User: The surface this minibinder covers includes a strand of the target, the loop leading into it and several nearby helices. The target is a phage Gp37/Gp68 family protein from an unclassified Streptomyces.

Target sequence: MARTFATMALAPQHQFQVLTKRPRRLRRLLESQNFVDAVWSEMERLSEDDAVALARPVREDVRKRAANWNALSSWPLPNVWIGTSIESDEYCWRADELRGIPAAVRFLSLEPLLGPVPSLELSRIDWVIVGGESGPAHRALDLAWVRDIRDRCVDRRVALFFKQVGGLTPKAGGRMLDGRTWDEYPATADVVGV

Starting binder: MAKIYEFNGEQIILEDDGTASSEVSFEGEFAIFKTTITDKDGNKTEKEVKLSLLEPPSGSFSFFVPDLIETIIFQPKPN

A model of the two together, with the target as the first chain:
Amino acid sequence: MARTFATMALAPQHQFQVLTKRPRRLRRLLESQNFVDAVWSEMERLSEDDAVALARPVREDVRKRAANWNALSSWPLPNVWIGTSIESDEYCWRADELRGIPAAVRFLSLEPLLGPVPSLELSRIDWVIVGGESGPAHRALDLAWVRDIRDRCVDRRVALFFKQVGGLTPKAGGRMLDGRTWDEYPATADVVGV
Amino acid sequence: MAKIYEFNGEQIILEDDGTASSEVSFEGEFAIFKTTITDKDGNKTEKEVKLSLLEPPSGSFSFFVPDLIETIIFQPKPN
Repeated sequence: MARTFATMALAPQHQFQVLTKRPRRLRRLLESQNFVDAVWSEMERLSEDDAVALARPVREDVRKRAANWNALSSWPLPNVWIGTSIESDEYCWRADELRGIPAAVRFLSLEPLLGPVPSLELSRIDWVIVGGESGPAHRALDLAWVRDIRDRCVDRRVALFFKQVGGLTPKAGGRMLDGRTWDEYPATADVVGV
Repeated sequence: MAKIYEFNGEQIILEDDGTASSEVSFEGEFAIFKTTITDKDGNKTEKEVKLSLLEPPSGSFSFFVPDLIETIIFQPKPN
């Protein structure tokens, strides 16, 4: 795990979305100073160890990136977004655990959304992704559930991405909600600077 | 109960009696994320994704880390 996070830290040109169904366990890991120290040790090893088969120009860039991370004390990693899956109201406790995870962006993946989520709280959540189920045995998405989530996202200024209604195929129901699409991304991750 | 993972849009099936592992290696400009699925008979399915440490990717890519991470998606970040 530490090498994976170290690699993501050394790749600032990439944006990573890390999705878990185990937010309580991930929280314990990312809150651990021992884990943070292990990530930084892996960054240093990857930058300096000749057994790592990086091309010379790449190694020079990686060394600079590793030195900058150490100097900035950059935890949580700015290019790593952490999210959790919530399919129905009984899983909303996952958002409570997610709020405690050190992360640059915290997101919710409501995919597939299988019921209303009246217990969902959006405090310290930056992004919500909603999608219906697909395939021959798909359960229908009620747009009333999506409207409730949309209204709460608008009220709380949380970015909403409405991916699909779902159906027999992923695109079968389209992706319109009340006459428009919802293609928002969190402000810290907006692609404003092309 | 079988688990289904996605790896670059490809479905990867982990049976209850199978194992999965992941590793990161490096070659040239790339970090290489490899996932290995081993079934009960010892048959291996290996999948890789390469991440450039110099260039942004041309599109969206995904992999998983067994046990804790369902999916990692990475995509271009603007300049």

How do the two fit together?

Reply: Every structure and binding outcome here is computed, not measured. Binder residues 70 to 73 pair through backbone hydrogen bonds with the target strand at Gln17 and Leu19. The binder's Leu51 and Phe74 rest against target His14 and Phe16, while its Phe26 and Leu68 reach separate, largely helical patches.

User: Is the Leu51Met/Leu54Lys variant predicted to bind more strongly?

Reply: Yes, it is predicted to bind more strongly, and it becomes the current lead. On its binder strand, Met51 keeps target His14 and Phe16 and also reaches Ala11, perhaps because methionine is longer and more flexible. Loop residue 54 leaves target Val58 and, as lysine, only grazes Gln13. Binder Ile72 gains target Met8, while binder Gln75 loses a backbone bond to target Gln15. Neither swap can be credited alone.

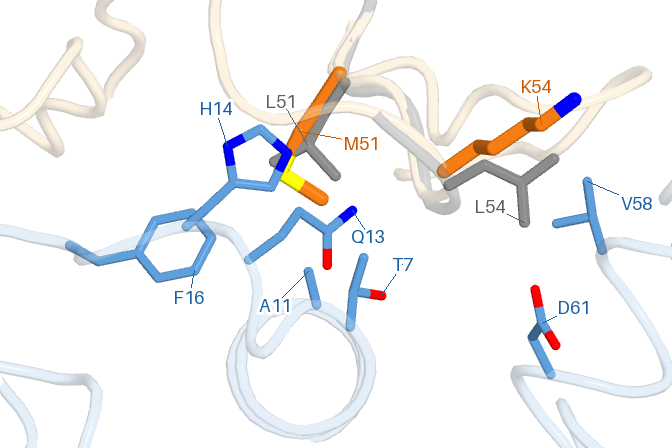
Leu51Met/Leu54Lys near target Ala11, His14, Phe16 and Val58, with old side chains gray, new ones orange and target residues blue. The close-ups each come from a single predicted structure, whose polar contacts are dashed; the text follows the consensus of the predictions, so the two can differ.

User: Does Leu53Tyr/Phe63Pro give better affinity than the current lead has?

Reply: No, predicted affinity is far poorer. The binder's loop residue Leu53 touches target Ala11 and Val58 and bonds through its backbone to Gln13 and Arg65. Tyrosine finds target Thr7, Leu10 and Leu54 but gives up Val58 and Arg65. Pro63 meets target Met1, yet proline lacks a backbone NH and may unsettle the binder strand it occupies.

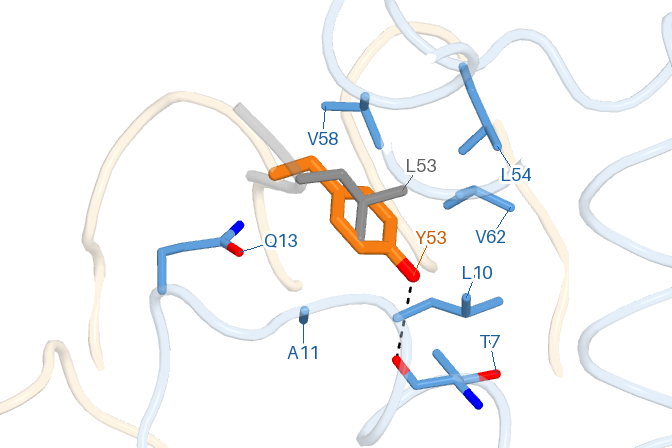
Leu53Tyr among target Thr7, Leu10, Ala11, Leu54 and Val58.

User: Could Met51Ala/Pro57Ser cost the binder some grip?

Reply: Yes, the modelled grip loosens. Ala51 loses target Ala11 and Phe16 and scarcely reaches His14, probably leaving a gap. In the nearby binder loop, Ser57 replaces proline's nonpolar contact with target His14 by a backbone hydrogen bond, and may make that loop floppier.

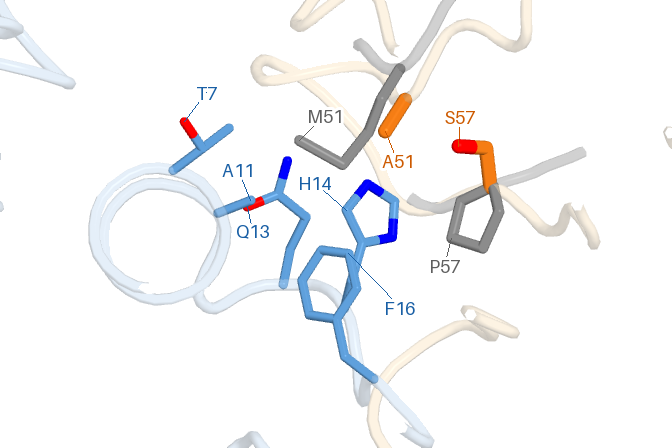
Met51Ala/Pro57Ser beside target Ala11, His14 and Phe16.

User: Say we put in Phe26Tyr/Leu68Ile. Gain, loss or no real change?

Reply: A predicted loss. On its binder strand, Tyr26 hydrogen-bonds to target Thr7 and keeps Leu46 and Leu54, but loses Val52. Loop residue 68, now branched nearer the backbone, keeps target Arg25 and Leu26 but loses Met1. The new bond may not repay the lost nonpolar contact.

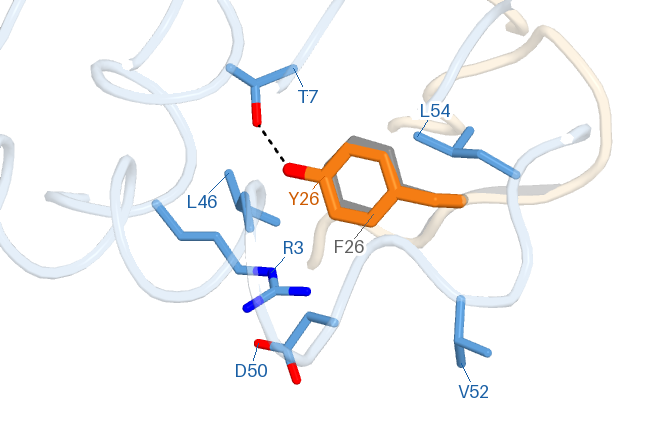
Phe26Tyr with target Thr7, Leu46, Val52 and Leu54.

User: Is Glu27Asp/Met51Ile expected to bind more strongly?

Reply: No, it is expected to bind more weakly. Binder residue 27 only brushes target Ala53 with either acid. Ile51 holds target His14 and Phe16 but misses Ala11, which suggests that a shorter, branched chain fills this space less well.

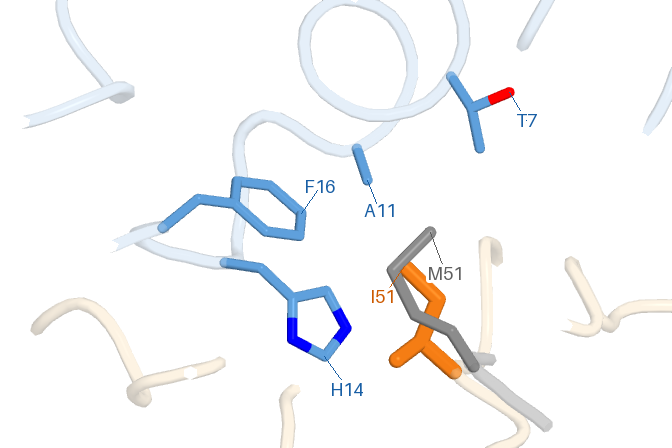
Met51Ile facing target Ala11, His14 and Phe16.

User: Does Glu55Asp/Phe74Tyr improve on the current lead's affinity?

Reply: No, computed affinity is poorer. Binder loop residue 55 stays at the fringe of target Gln13 and His14, and Tyr74 meets target His14 and Phe16 just as phenylalanine does. These contacts do not explain the decline.

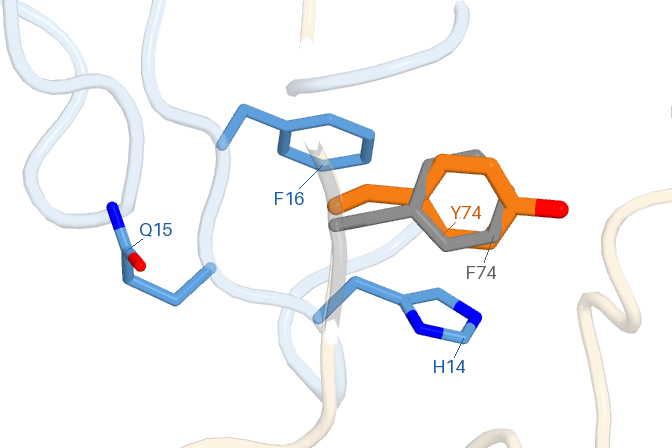
Phe74Tyr next to target His14, Gln15 and Phe16.

User: Could Ile69Val/Gln75Leu loosen the binder's hold?

Reply: Yes, the predicted hold loosens. Both swaps lie in binder loops flanking the pairing strand. Val69, a carbon shorter, keeps target Val18 but loses Met1. Leu75 lies against target Gln15 and Gln17 and restores the backbone bond to Gln15. That bond also returns in other losing variants, so it seems a poor guide.

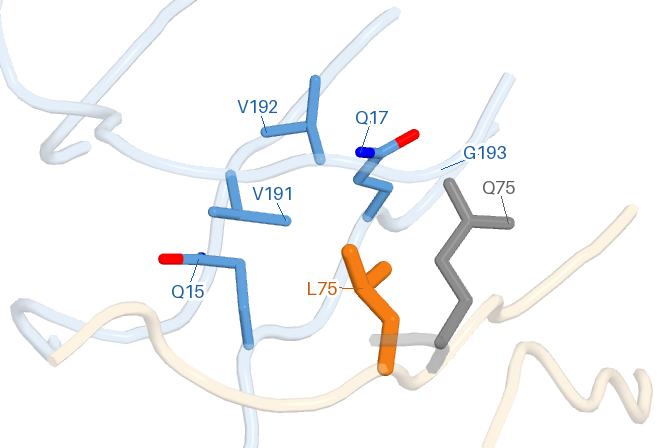
Gln75Leu near target Gln15, Gln17 and Val191.

User: Suppose we make Phe33Thr/Pro57Tyr. Does binding rise, fall or hold?

Reply: It is predicted to fall. The binder's strand residue Phe33 leans on target Thr7, whereas the smaller threonine makes no lasting contact. Tyr57, like serine earlier, trades proline's fit against target His14 for a backbone bond. Binder Ile72 also loses target Met8 and Phe16, so the disturbance seems to spread.

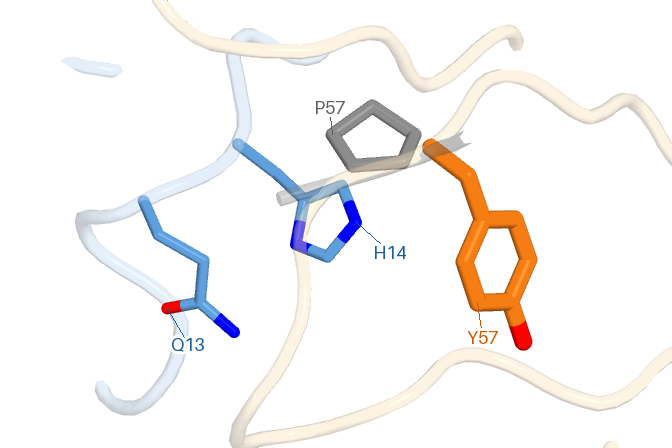
Pro57Tyr beside target Gln13 and His14.

User: Is Ile73Tyr/Phe74His predicted to be a stronger binder?

Reply: No, it is predicted to be weaker. On the binder's pairing strand, Tyr73 keeps the backbone bond to target Gln17 and adds contact with Leu19. His74 stays against target His14 and Phe16 and adds a hydrogen bond to His14. Since Tyr74 also appears in a losing pair, this spot may prefer a nonpolar ring, though neither swap is tested alone.

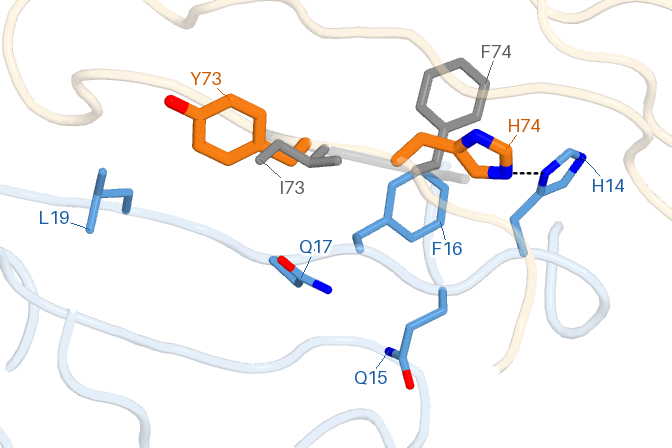
Ile73Tyr/Phe74His along target His14, Phe16, Gln17 and Leu19.

User: Does Glu27Lys/Glu70Pro bring better affinity?

Reply: No, modelled affinity is much poorer. Binder Glu70 pairs with the backbone of target Leu19, lies along Lys21 and hydrogen-bonds to Ser85. Proline loses all of this, plausibly because it cannot donate a backbone hydrogen bond and fits strands badly. Binder Asp67 also loses its bond to target Arg22, while Lys27 remains peripheral.

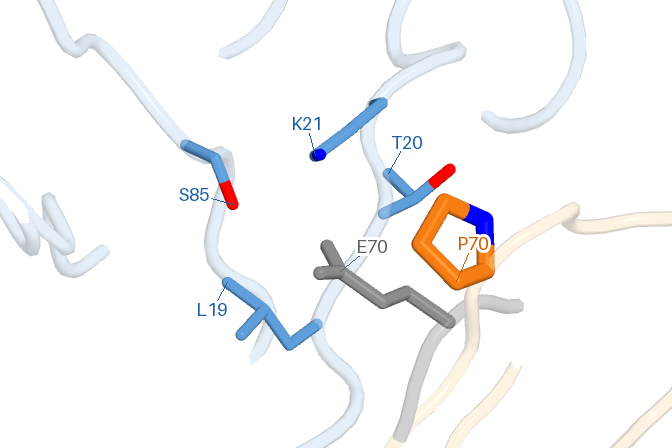
Glu70Pro with target Leu19, Thr20, Lys21 and Ser85.

User: Might Phe26Tyr/Gly28Tyr cost some grip?

Reply: Yes, the computed grip slackens. Tyr26 again bonds to target Thr7, this time keeping Val52. In the adjoining binder loop, Tyr28 preserves glycine's backbone bonds to target Ala53 and Ala55, but its ring adds no contact. The cause is unclear, though burying a hydroxyl or losing glycine's flexibility could contribute.

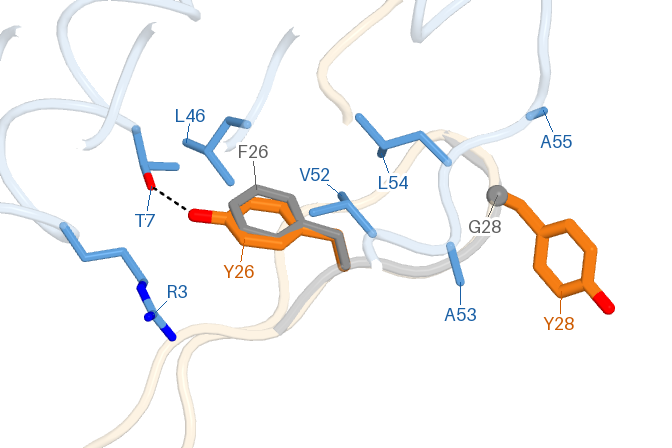
Phe26Tyr/Gly28Tyr near target Thr7, Leu46, Ala53 and Ala55.

User: Say we introduce Glu27Trp/Thr71Trp. Gain, loss or neither?

Reply: A loss, by prediction. Trp27 only skims target Ala53 and Leu54. Trp71 keeps the strand's backbone bond to target Leu19 and now rests against that residue too. Binder Phe26, however, exchanges target Thr7 and Val52 for Asp50, probably a poorer neighbor for a nonpolar ring.

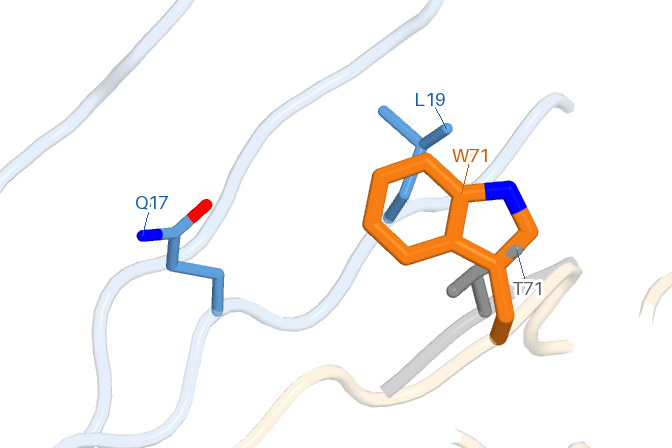
Thr71Trp beside target Gln17 and Leu19.

User: Is Met51Phe/Glu70Ile expected to bind more tightly?

Reply: No, weaker binding is expected. Phe51 keeps methionine's partners and adds target Thr7. Ile70 touches target Val18 and Leu26 but abandons Lys21, Ser85 and the backbone bond to Leu19. Disrupted strand pairing is a plausible cause, so the merit of Phe51 itself stays open.

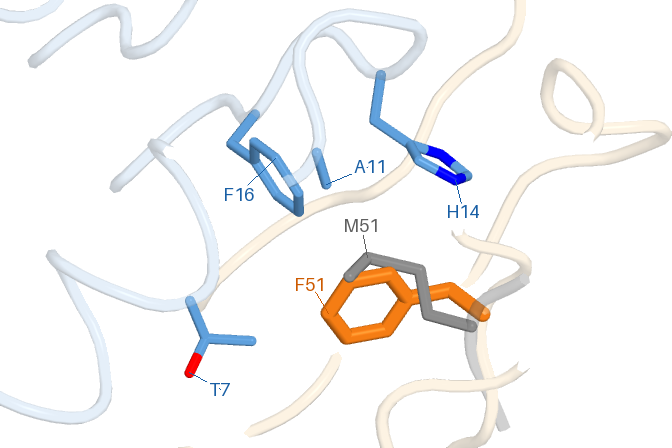
Met51Phe among target Thr7, Ala11, His14 and Phe16.

User: Does Leu68Phe/Ile73Val have better affinity than the current lead?

Reply: No, its predicted affinity is poorer. Phe68 retains leucine's contacts and spreads onto target Arg22 and Leu29, while Val73 keeps the backbone bond to target Gln17. Elsewhere, binder Phe26 loses target Thr7 and Val52, so the added bulk may alter how the binder sits.

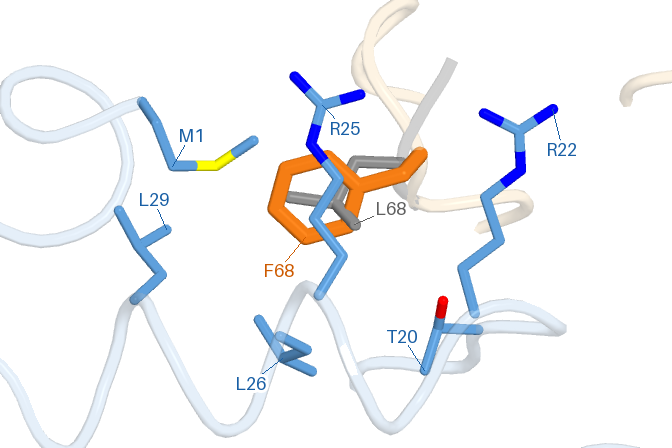
Leu68Phe with target Met1, Arg22, Arg25, Leu26 and Leu29.

User: Could Ala31Leu/Leu68Phe weaken the grip?

Reply: Yes, the predicted grip weakens sharply. In the current lead, the binder's strand residue Ala31 just reaches target Thr7, and Leu68 nestles against target Met1, Arg25 and Leu26. The variant cannot be placed reliably, so its contacts are unknown and crowding by the larger side chains is only a guess.

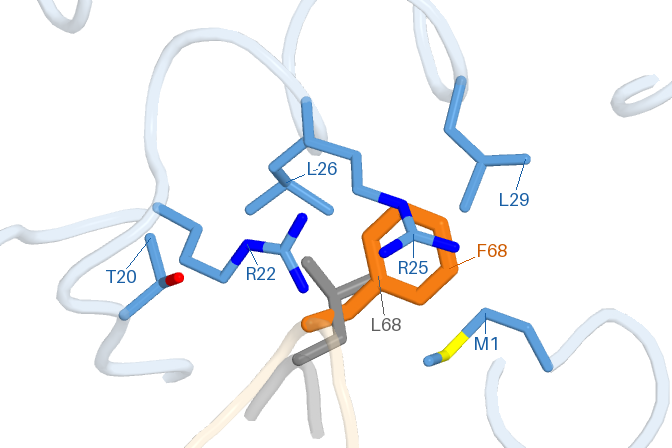
Leu68Phe shown with target Met1, Thr20, Arg25 and Leu26.

User: Suppose we build in Gln11Lys/Gly18Ser. Gain, loss or no real change?

Reply: A predicted gain, and this variant becomes the current lead. Binder positions 11, on a strand, and 18, in a loop, have no persistent target contact before or after. Elsewhere, binder Phe63 settles against target Thr4, and binder Glu70 bonds to the backbone of target Lys21. An indirect effect on fold or charge is possible, but the contacts do not establish one.

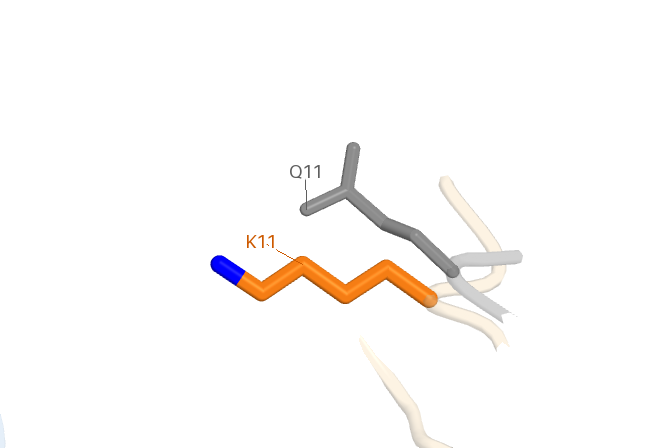
Gln11Lys, with no target residue near enough to draw.

User: Is Lys11Gln/Met51Leu predicted to bind more strongly than this new lead?

Reply: No, it is predicted to bind more weakly. Both swaps restore starting residues. Gln11 remains away from the target, while Leu51 keeps target His14 and Phe16 but loses Ala11. Binder Val24 also loses a backbone bond to target Arg3 and contact with Thr7. This fits a benefit from methionine's reach without isolating it.

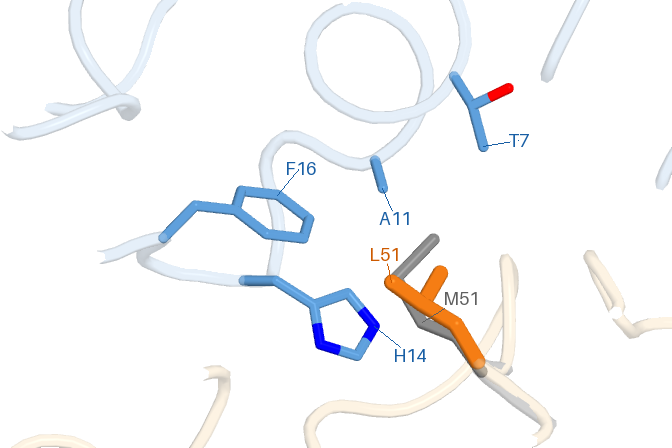
Met51Leu facing target Ala11, His14 and Phe16.

User: Which design comes out best overall?

Reply: The one carrying Gln11Lys/Gly18Ser/Leu51Met/Leu54Lys. It is predicted to bind far better than the start, and its interface is modelled with confidence.

Final sequence: MAKIYEFNGEKIILEDDSTASSEVSFEGEFAIFKTTITDKDGNKTEKEVKMSLKEPPSGSFSFFVPDLIETIIFQPKPN

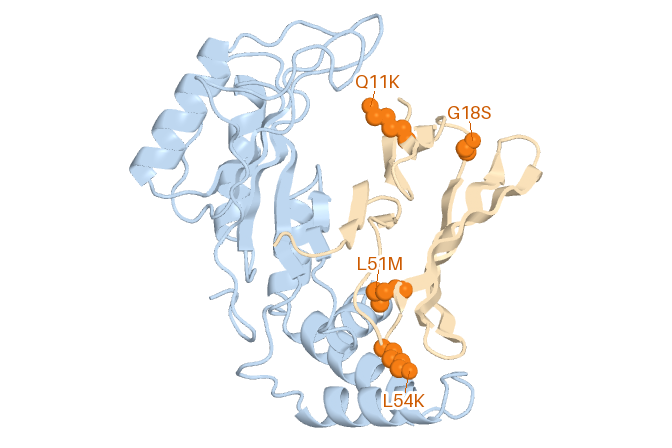
The whole final complex, with the target pale blue, the binder pale orange and side chains that differ from the start as orange spheres.

User: What does this target want from a binder?

Reply: The predictions favor an intact binder strand at positions 70 to 73, paired with target Gln17 and Leu19, with Glu70 beside target Lys21. Around target His14 and Phe16 they favor nonpolar binder side chains: Pro57, Ile72, Phe74 and a Met51 long enough to reach target Ala11.

On the flanks, the favored binder has Phe26 against target Leu46 and Leu54, Phe33 against target Thr7, Leu53 against target Val58, and Leu68 and Ile69 around target Met1. Its Gly28 supplies backbone bonds to target Ala53 and Ala55.

Because swaps come in pairs, advice on single positions is inference. Still, the predictions discourage proline in binder strands, shrinking positions 33, 51 or 69, more polar rings at 26 or 74, and extra bulk at 31, 53 or 68. They favor preserving the backbone pairing and nonpolar fit over simply adding contacts.